Student: The target is the ribosomal silencing factor RsfS from Gammaproteobacteria: MNSEQLLELVTTALEDIKAQNIRTIDVRGKTTLADYMVIASGTSGRHVQSAAESVALEAKKAGIQPLGVEGQESQEWVLVDLNDVIVHVMLPETRDFYNLEKLWLAEEAADTEKAAPEDPSLERVRRLRG

The starting design is an 82-residue minibinder: SSILRILLYPPRKAARNALKAGDIEAAVRDMEDAAKFEKMMKPEDRERFRELMRRLREAEGDPEKQRELLEELVELIDKMMQ

Modelled complex:
């Protein structure tokens, strides 16, 4: 199963259990942690737990054993590491406070496509810093 | 707390991967990412983490020393995550 198939499995599991505001961030080239990060909201602490459990269960059914799960007993934030995809399920207020999207949103300062880099060493520094 | 464990999980995973690959510079950056959460650490752990980070910075140019300190940092984070 490639990372895009895994991403679809994860987002489908989250949609099926009615998780809210599901966001996918492509982190390839920004970190070696994963290919994608998925962030979703649960409407209650139980919903956060159930959504994370559903993701882990569907991954296991597809032959992917989670590498790690943190915060299983938490009713506000659970992390599920599926190797190529890292999933966060959070209460909305926890999600707003910690704002993980900001950590991973490399600014599209270089969103001018096809522009050749002026300085290869500068381009290398930008990539390494994320 | 479970929040600290969640926040420390990614930089710890990245640092372990970097150390396995022999990429000391990447592992240092991963510990700098973990350092963003030092104020959430218990005082004992925070003081130890700060000391190891200071020594890591002083070891610039000495990859063997840096590796030793990075392994101690990862072990400290593993302890915090128990």
């Amino acid at each position: 199963m490639n990372s895009e198939q895994l991403l679809e499995l994860v987002t489908t599991a989250l949609e099926d259990i009615k998780a809210q505001n599901i966001r996918t961030i492509d982190v390839r080239g920004k970190t070696t942690l994963a290919d994608y990060m998925v962030i979703a909201s649960g409407t209650s602490g139980r919903h956060v737990q159930s959504a994370a459990e559903s993701v882990a269960l569907e991954a296991k059914k597809a032959g992917i054993q989670p590498l790690g799960v943190e915060g299983q007993e938490s009713q506000e934030w659970v992390l599920v590491d599926l190797n190529d995809v890292i999933v966060h399920v959070m209460l909305p207020e926890t999600r707003d406070f910690y704002n993980l999207e900001k950590l991973w949103l490399a600014e599209e300062a270089a969103d001018t496509e096809k522009a050749a880099p002026e300085d290869p060493s500068l381009e290398r520094v930008r990539r390494l810093r994320g | 707390s479970s929040i600290l464990r969640i926040l420390l999980y990614p930089p710890r995973k990245a640092a372990r991967n970097a150390l396995k690959a022999g990429d000391i510079e990447a592992a240092v950056r991963d510990m700098e990412d973990a350092a963003k959460f030092e104020k959430m650490m218990k005082p004992e752990d925070r003081e130890r983490f700060r000391e190891l980070m200071r020594r890591l910075r002083e070891a610039e140019g000495d990859p063997e020393k840096q590796r030793e300190l990075l392994e101690e940092l990862v072990e400290l984070i593993d302890k915090m995550m128990q």

Where do they meet?

Tutor: The binder's first helix lies across the target's strand residues Glu70, Trp77, Leu79 and Asp81, reaching its loop residue Leu33 and helix residue Tyr98. All structures and binding outcomes here are computed, with no measurements behind them.

Student: The first mutant is R5K/L7V/K13Y. Binder Arg5 forms a salt bridge with target Glu70, and Leu7 rests on target Trp77 and Tyr98. Lys13 pairs with target Asp81 and hydrogen-bonds to target Leu33's backbone. Plainly, does the change help or harm binding?

Tutor: It harms predicted binding. The binder shifts, Lys5 only grazes target Glu70, Val7 loses target Tyr98, and Tyr13 moves to target Leu67. Losing both salt bridges probably contributes.

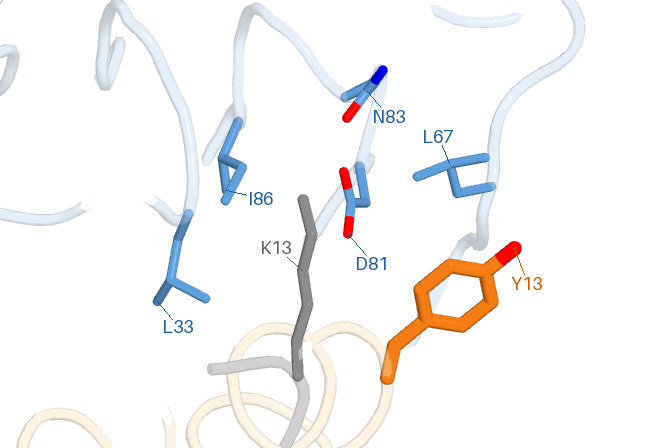
K13Y near target Leu33, Leu67 and Asp81, with the old side chain gray, the new one orange and target residues blue. The close-ups each come from a single predicted structure, whose polar contacts are dashed; some don't hold up in repeat predictions, and the text doesn't count them.

Student: K13M/R29I replaces that same lysine and helix 2's Arg29, which has no lasting target contact. Does this mutant gain binding?

Tutor: No, predicted binding falls sharply, and no reliable pose emerges. Methionine has roughly lysine's length, so the missing charged tip may be what matters.

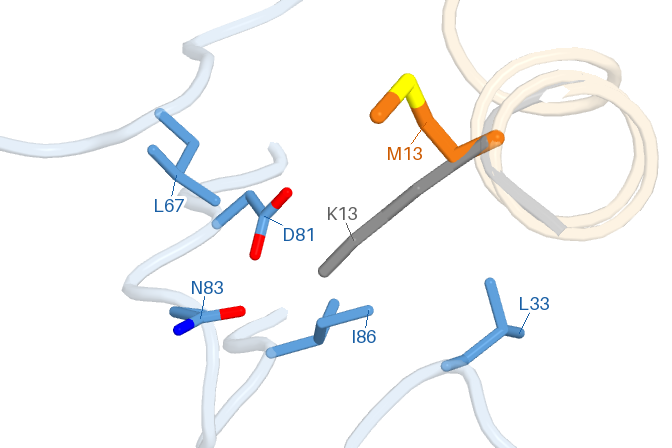
K13M laid onto the earlier pose, near target Leu33 and Asp81.

Student: L7F/K13A changes the binder's contacts with target Trp77, Tyr98, Leu33 and Asp81. Would dropping it mean missing a better binder?

Tutor: No, it is predicted to bind far worse, with no dependable placement. Alanine cannot supply lysine's polar bonds, though the bulkier phenylalanine may share the blame.

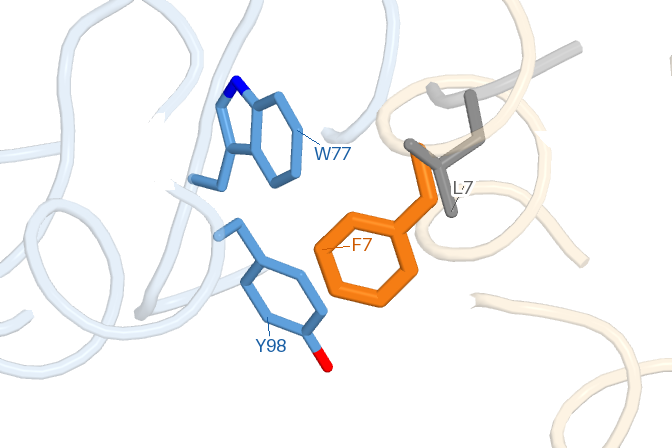
L7F beside target Trp77 and Tyr98.

Student: Next is I6V/Y9R. Binder Ile6 lies against target Glu70, Trp77 and Leu79, while Tyr9 covers target Gly68, Glu70 and Leu79 and hydrogen-bonds to Asp81. Is this better than the running best?

Tutor: No, it is a much poorer binder in the prediction, and its position is uncertain. Trimming isoleucine and removing the ring plausibly leaves the target's strands poorly covered.

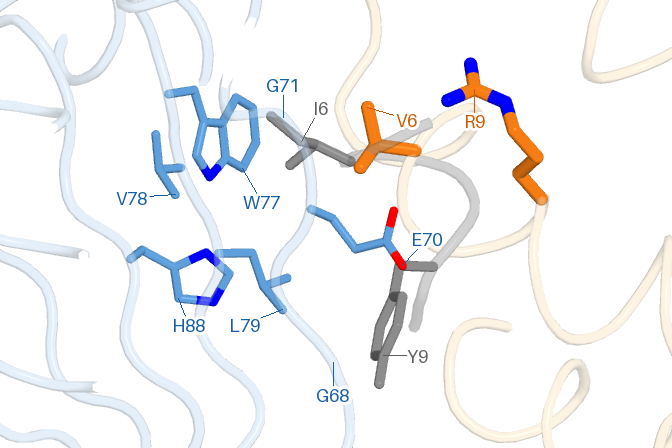
I6V/Y9R near target Glu70, Trp77 and Leu79.

Student: L7V/E60Y alters the leucine on target Trp77 and Tyr98, plus a binder loop glutamate with no regular partner. Help or harm?

Tutor: The predicted harm is large. The binder sits differently, Val7 keeps only target Trp77, and Tyr60 finds no lasting contact. Valine may be too short to span both aromatic rings.

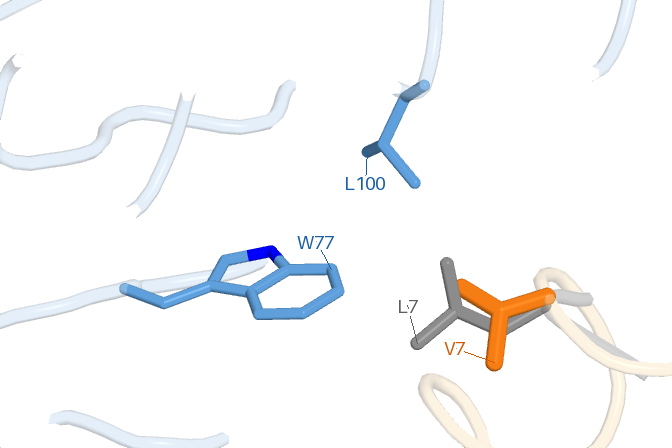
L7V near target Trp77 and Leu100, with the old binder laid onto the new pose.

Student: In I3L/P11F, binder Ile3 starts against target Glu76, Trp77 and Tyr98, while Pro11 has no stable contact. Does this count as a gain of binding?

Tutor: Yes, it gains predicted binding and becomes the running best. Leu3 keeps target Glu76 and Trp77, and Phe11 reaches target Leu103. The pose shifts, and binder Ala14's backbone hydrogen-bonds to target Thr32. Swapping a helix-straining proline for a large hydrophobic ring is an appealing explanation, although neither mutation appears alone.

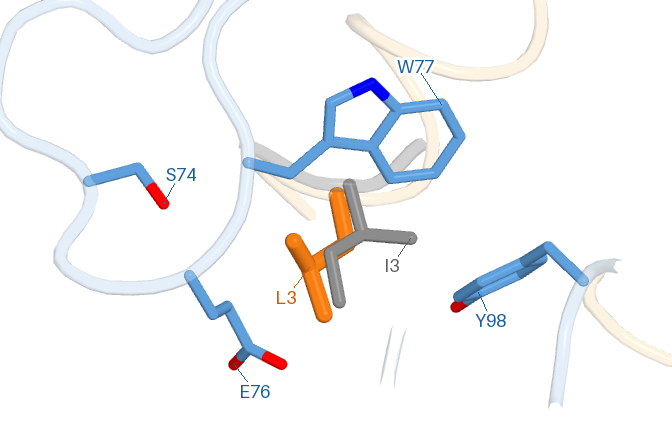
I3L beside target Glu76, Trp77 and Tyr98.

Student: On that background comes P10T/D30V. Binder Pro10 touches target Leu33 and Leu79, and Asp30 in helix 2 skims target Thr31 and Thr32. If I discard it, do I miss a better binder?

Tutor: No, predicted binding declines steeply. Thr10 touches target Leu33 and Trp104, and Val30 skims target Thr32. The binder shifts, separating its Leu7 from target Tyr98 and its Phe11 from target Leu103, which may account for the decline.

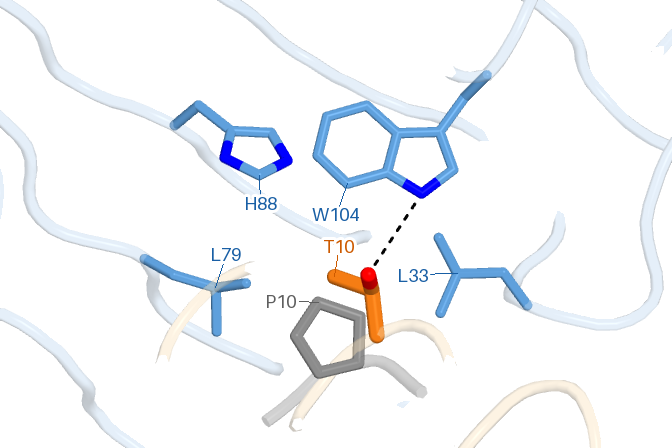
P10T near target Leu33, Leu79 and Trp104.

Student: L7W/Y9V replaces the leucine on target Trp77 and Tyr98 and the tyrosine bonded to target Asp81. Does it beat the running best?

Tutor: No, it is predicted to be far poorer, without a convincing pose. Tryptophan may crowd the target's rings, and valine cannot replace tyrosine's hydrogen bond.

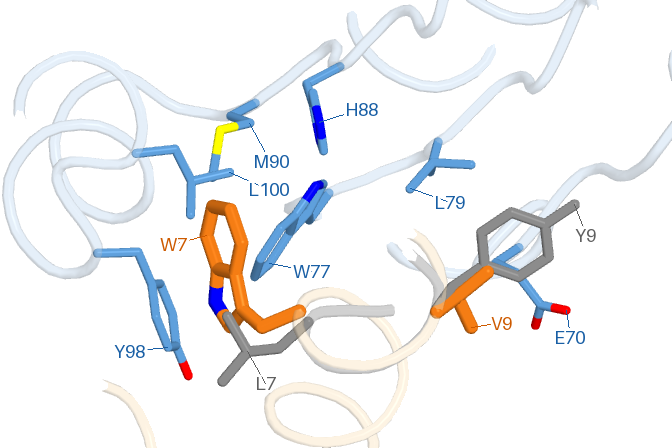
L7W/Y9V laid onto the earlier pose, near target Trp77, Leu79 and Tyr98.

Student: P10T/D30V/D33L repeats the earlier pair and also changes binder Asp33, which rests on target Leu103 from helix 2. Does it help or harm?

Tutor: It helps predicted binding, and all three mutations join the running best. Binder Thr10, Ala14 and Leu33 gather around target Trp104, while Val30 only brushes target Thr32. Because the pair alone fares badly, D33L makes the difference in this background. Leucine probably suits this hydrophobic patch better than aspartate, whose charge is costly to shield from water.

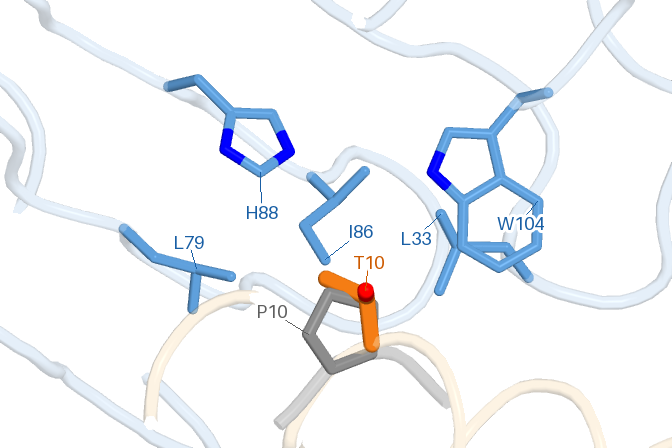
P10T near target Leu33, Ile86 and Trp104.

Student: F11N/L33F changes binder Phe11, now on target Leu103 and Trp104, and binder Leu33, also on Trp104. Is binding gained?

Tutor: No, the predicted loss is large. The pose shifts, Asn11 holds no stable contact, and Phe33 meets target Glu107 instead. Uncovering target Trp104 is the likely cost.

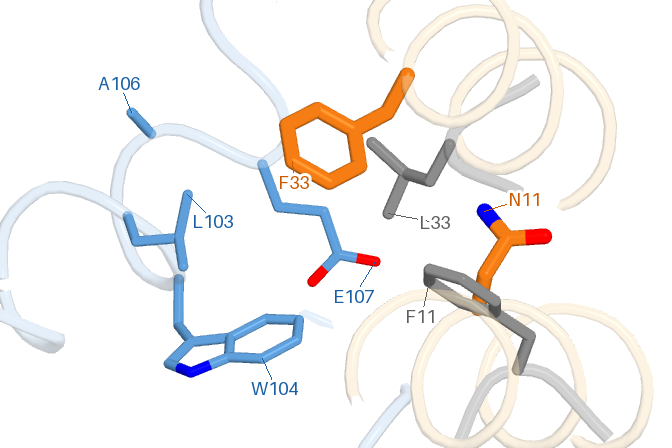
F11N/L33F near target Leu103, Trp104 and Glu107.

Student: Consider K13N/A18T. Binder Lys13 now bonds to the backbones of target Leu33 and Asn83 as well as pairing with Asp81, and binder Ala18 touches target Thr32. Would skipping it cost me a better binder?

Tutor: No, expected binding is far weaker, with no trustworthy pose. Asparagine can hydrogen-bond, but it is uncharged and probably too short to reach all of lysine's partners.

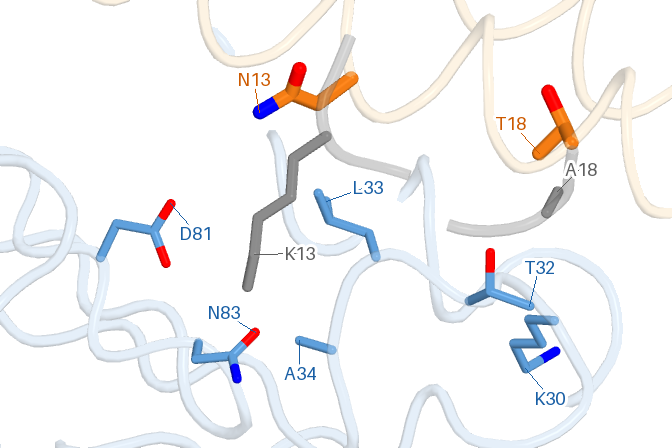
K13N/A18T near target Thr32, Asp81 and Asn83.

Student: L3E/K13E/F37L changes that lysine too, along with binder Leu3, on target Trp77 and Tyr98, and helix 2's Phe37, on target Tyr98 and Leu103. Is it better than the running best?

Tutor: No, it is computed to bind much more poorly and cannot be placed reliably. Glu13 would probably repel target Asp81, while Glu3 would bring charge to an aromatic patch.

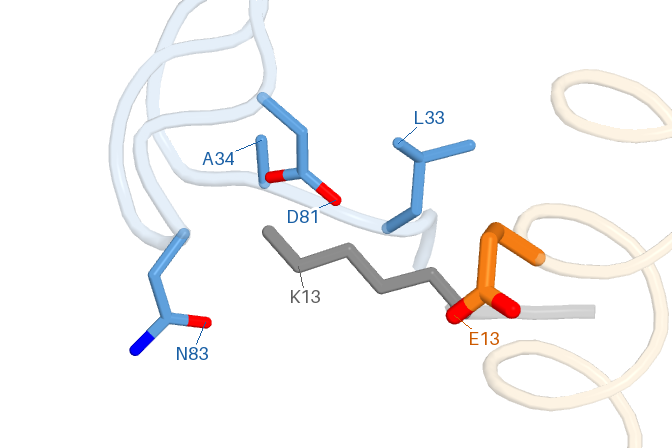
K13E near target Leu33, Asp81 and Asn83.

Student: R5K/I6L/L7V covers the binder's salt bridge to target Glu70, its isoleucine on target Glu70, Gly71, Trp77 and Leu79, and its leucine on target Trp77 and Tyr98. Helpful or harmful?

Tutor: Very harmful to predicted binding. Leu6 keeps the same partners, but Lys5 hardly reaches target Glu70 and Val7 again loses target Tyr98. Reach and shape seem to matter even when the chemical class is preserved.

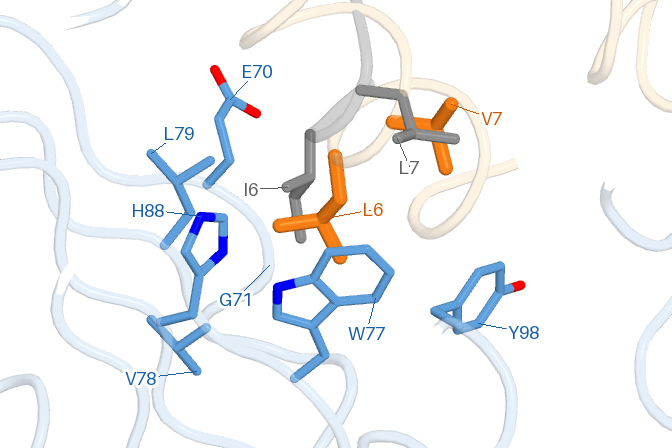
I6L/L7V near target Trp77, Leu79 and Tyr98.

Student: I6V/T10L/A18Q changes that isoleucine, binder Thr10 on target Leu33 and Trp104, and binder Ala18 on target Thr32. Should I call it a gain of binding?

Tutor: No, it loses predicted binding. Leu10 adds target Leu79, Ile86 and His88, but Val6 loses target Gly71 and Gln18 only grazes target Thr32. In the shifted pose, binder Lys13 loses both backbone hydrogen bonds and Phe11 leaves target Leu103. Extra packing at one spot apparently fails to repay the losses elsewhere.

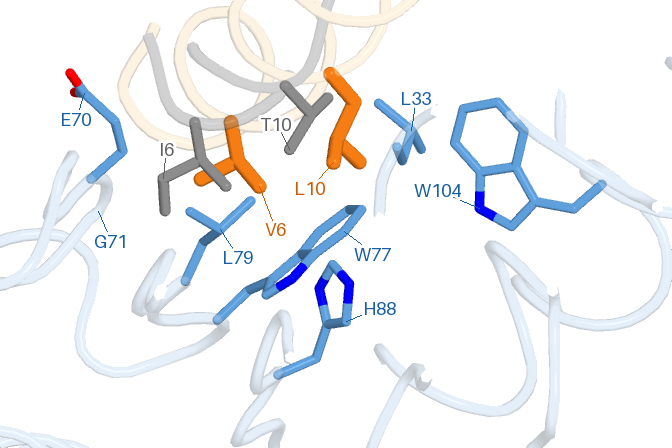
I6V/T10L near target Leu33, Trp77, Leu79 and His88.

Student: I6R/M81K replaces the same isoleucine on the target's strands and helix 4's Met81, which just brushes target Glu70. Would leaving it out mean missing a better binder?

Tutor: No, modelled binding drops greatly, and no clear pose remains. Despite target Glu70 nearby, arginine's charge probably sits badly against target Trp77 and Leu79.

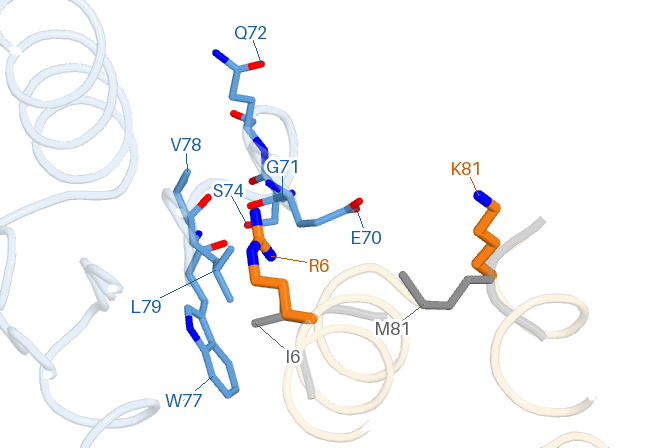
I6R/M81K laid onto the earlier pose, near target Glu70, Trp77 and Leu79.

Student: L4F/E71K changes binder Leu4 in helix 1 and Glu71 in helix 4, neither in regular contact with the target. Does it outdo the running best?

Tutor: Yes, it is the better binder in the prediction, and both mutations carry forward. Neither new residue holds a target contact, although binder Arg5 now lies against its salt-bridge partner, target Glu70. The contacts don't really explain this gain.

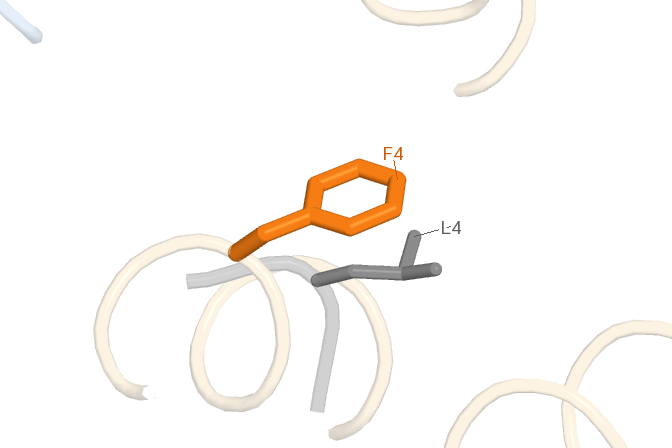
L4F, with no target residue close enough to draw.

Student: In L7E/A18I/L33F, binder Leu7 starts on target Trp77 and Tyr98, Ala18 on target Thr32, and binder Leu33 on target Leu103 and Trp104. Does it help or harm?

Tutor: It badly harms predicted binding, leaving the placement unresolved. Glutamate probably suits the aromatic patch poorly, and the two larger side chains may not fit.

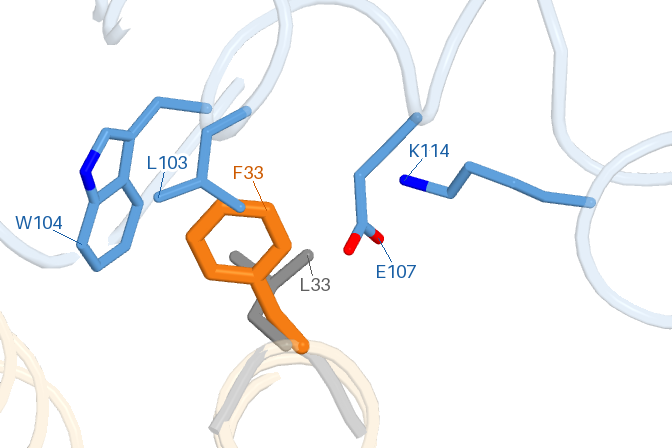
L33F laid onto the earlier pose, near target Leu103, Trp104 and Glu107.

Student: L7I/F37A changes that same Leu7 and binder Phe37, now touching target Leu103. Is this a gain-of-binding mutant?

Tutor: No, it loses a great deal of predicted binding and has no reliable pose. Isoleucine branches nearer the backbone than leucine, and alanine lacks the ring, so either could loosen the hydrophobic packing.

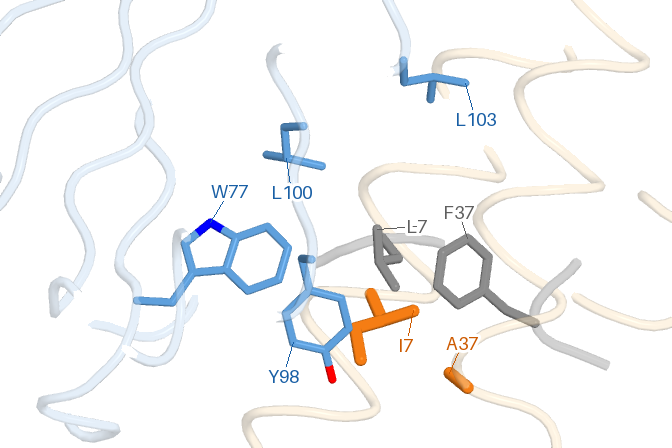
L7I/F37A near target Trp77, Tyr98 and Leu103.

Student: Y9E/R29Q/K36H replaces the tyrosine bonded to target Asp81, the uninvolved binder Arg29, and binder Lys36, which grazes target Glu118. Would I miss a better binder by dropping it?

Tutor: No, predicted binding is far worse, and the pose is uncertain. Glu9 would lose the ring and put a negative charge between target Glu70 and Asp81, a likely source of repulsion.

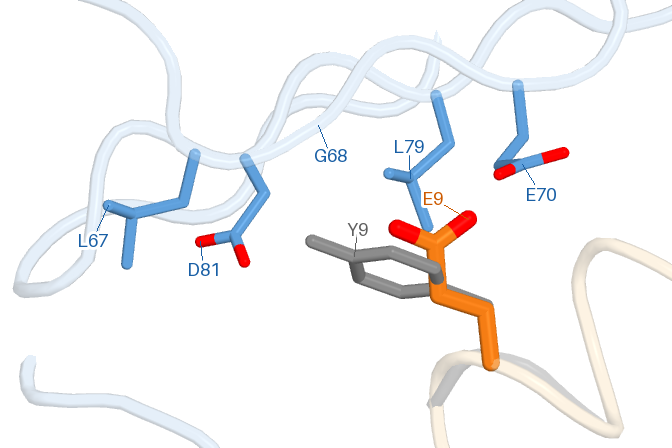
Y9E laid onto the earlier pose, near target Glu70, Leu79 and Asp81.

Student: Which design is best overall?

Tutor: The one carrying I3L/L4F/P10T/P11F/D30V/D33L/E71K. It is predicted to bind far better than the start, with a confidently modelled interface: SSLFRILLYTFRKAARNALKAGDIEAAVRVMELAAKFEKMMKPEDRERFRELMRRLREAEGDPEKQRELLKELVELIDKMMQ

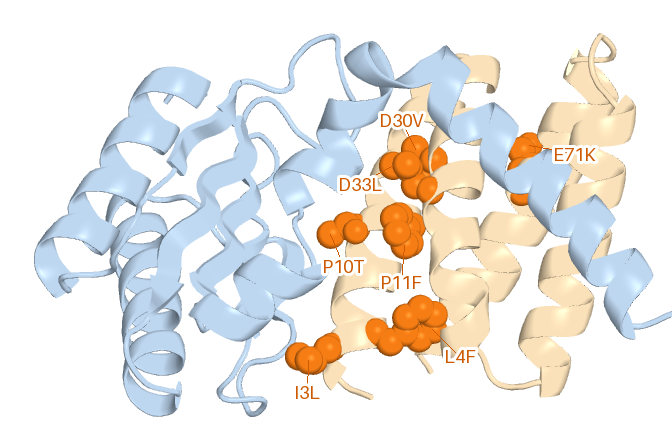
The final complex, with the target pale blue, the binder pale orange and side chains that differ from the start as orange spheres.

Student: So what does this target want from a binder?

Tutor: The predictions favor a helix with hydrophobic contacts flanked by polar anchors. Binder Leu3, Ile6 and Leu7 cover the target's Trp77, Leu79 and Tyr98. Alongside them, binder Arg5 pairs with target Glu70, Tyr9 offers a ring and a hydrogen bond to target Asp81, and Lys13 supplies a long, positive side chain for that aspartate and the nearby backbone.

They also favor covering target Leu103 and Trp104 with hydrophobic side chains, here binder Phe11, Leu33 and Phe37. The small Thr10 fits beside them, though P10T/D30V is favored only together with D33L. Binder Ala14, Asn17 and Ala18 sit against the target's loop at Thr32.

The predictions argue against replacing binder Leu7, Tyr9 or Lys13, putting charge at positions 3, 6 or 7, facing the target's acids with glutamate, or enlarging binder Ala18 or Leu33. Those warnings come from combined mutations, so they are firmest for Leu7, Tyr9 and Lys13, where several different replacements all accompany weaker predicted binding.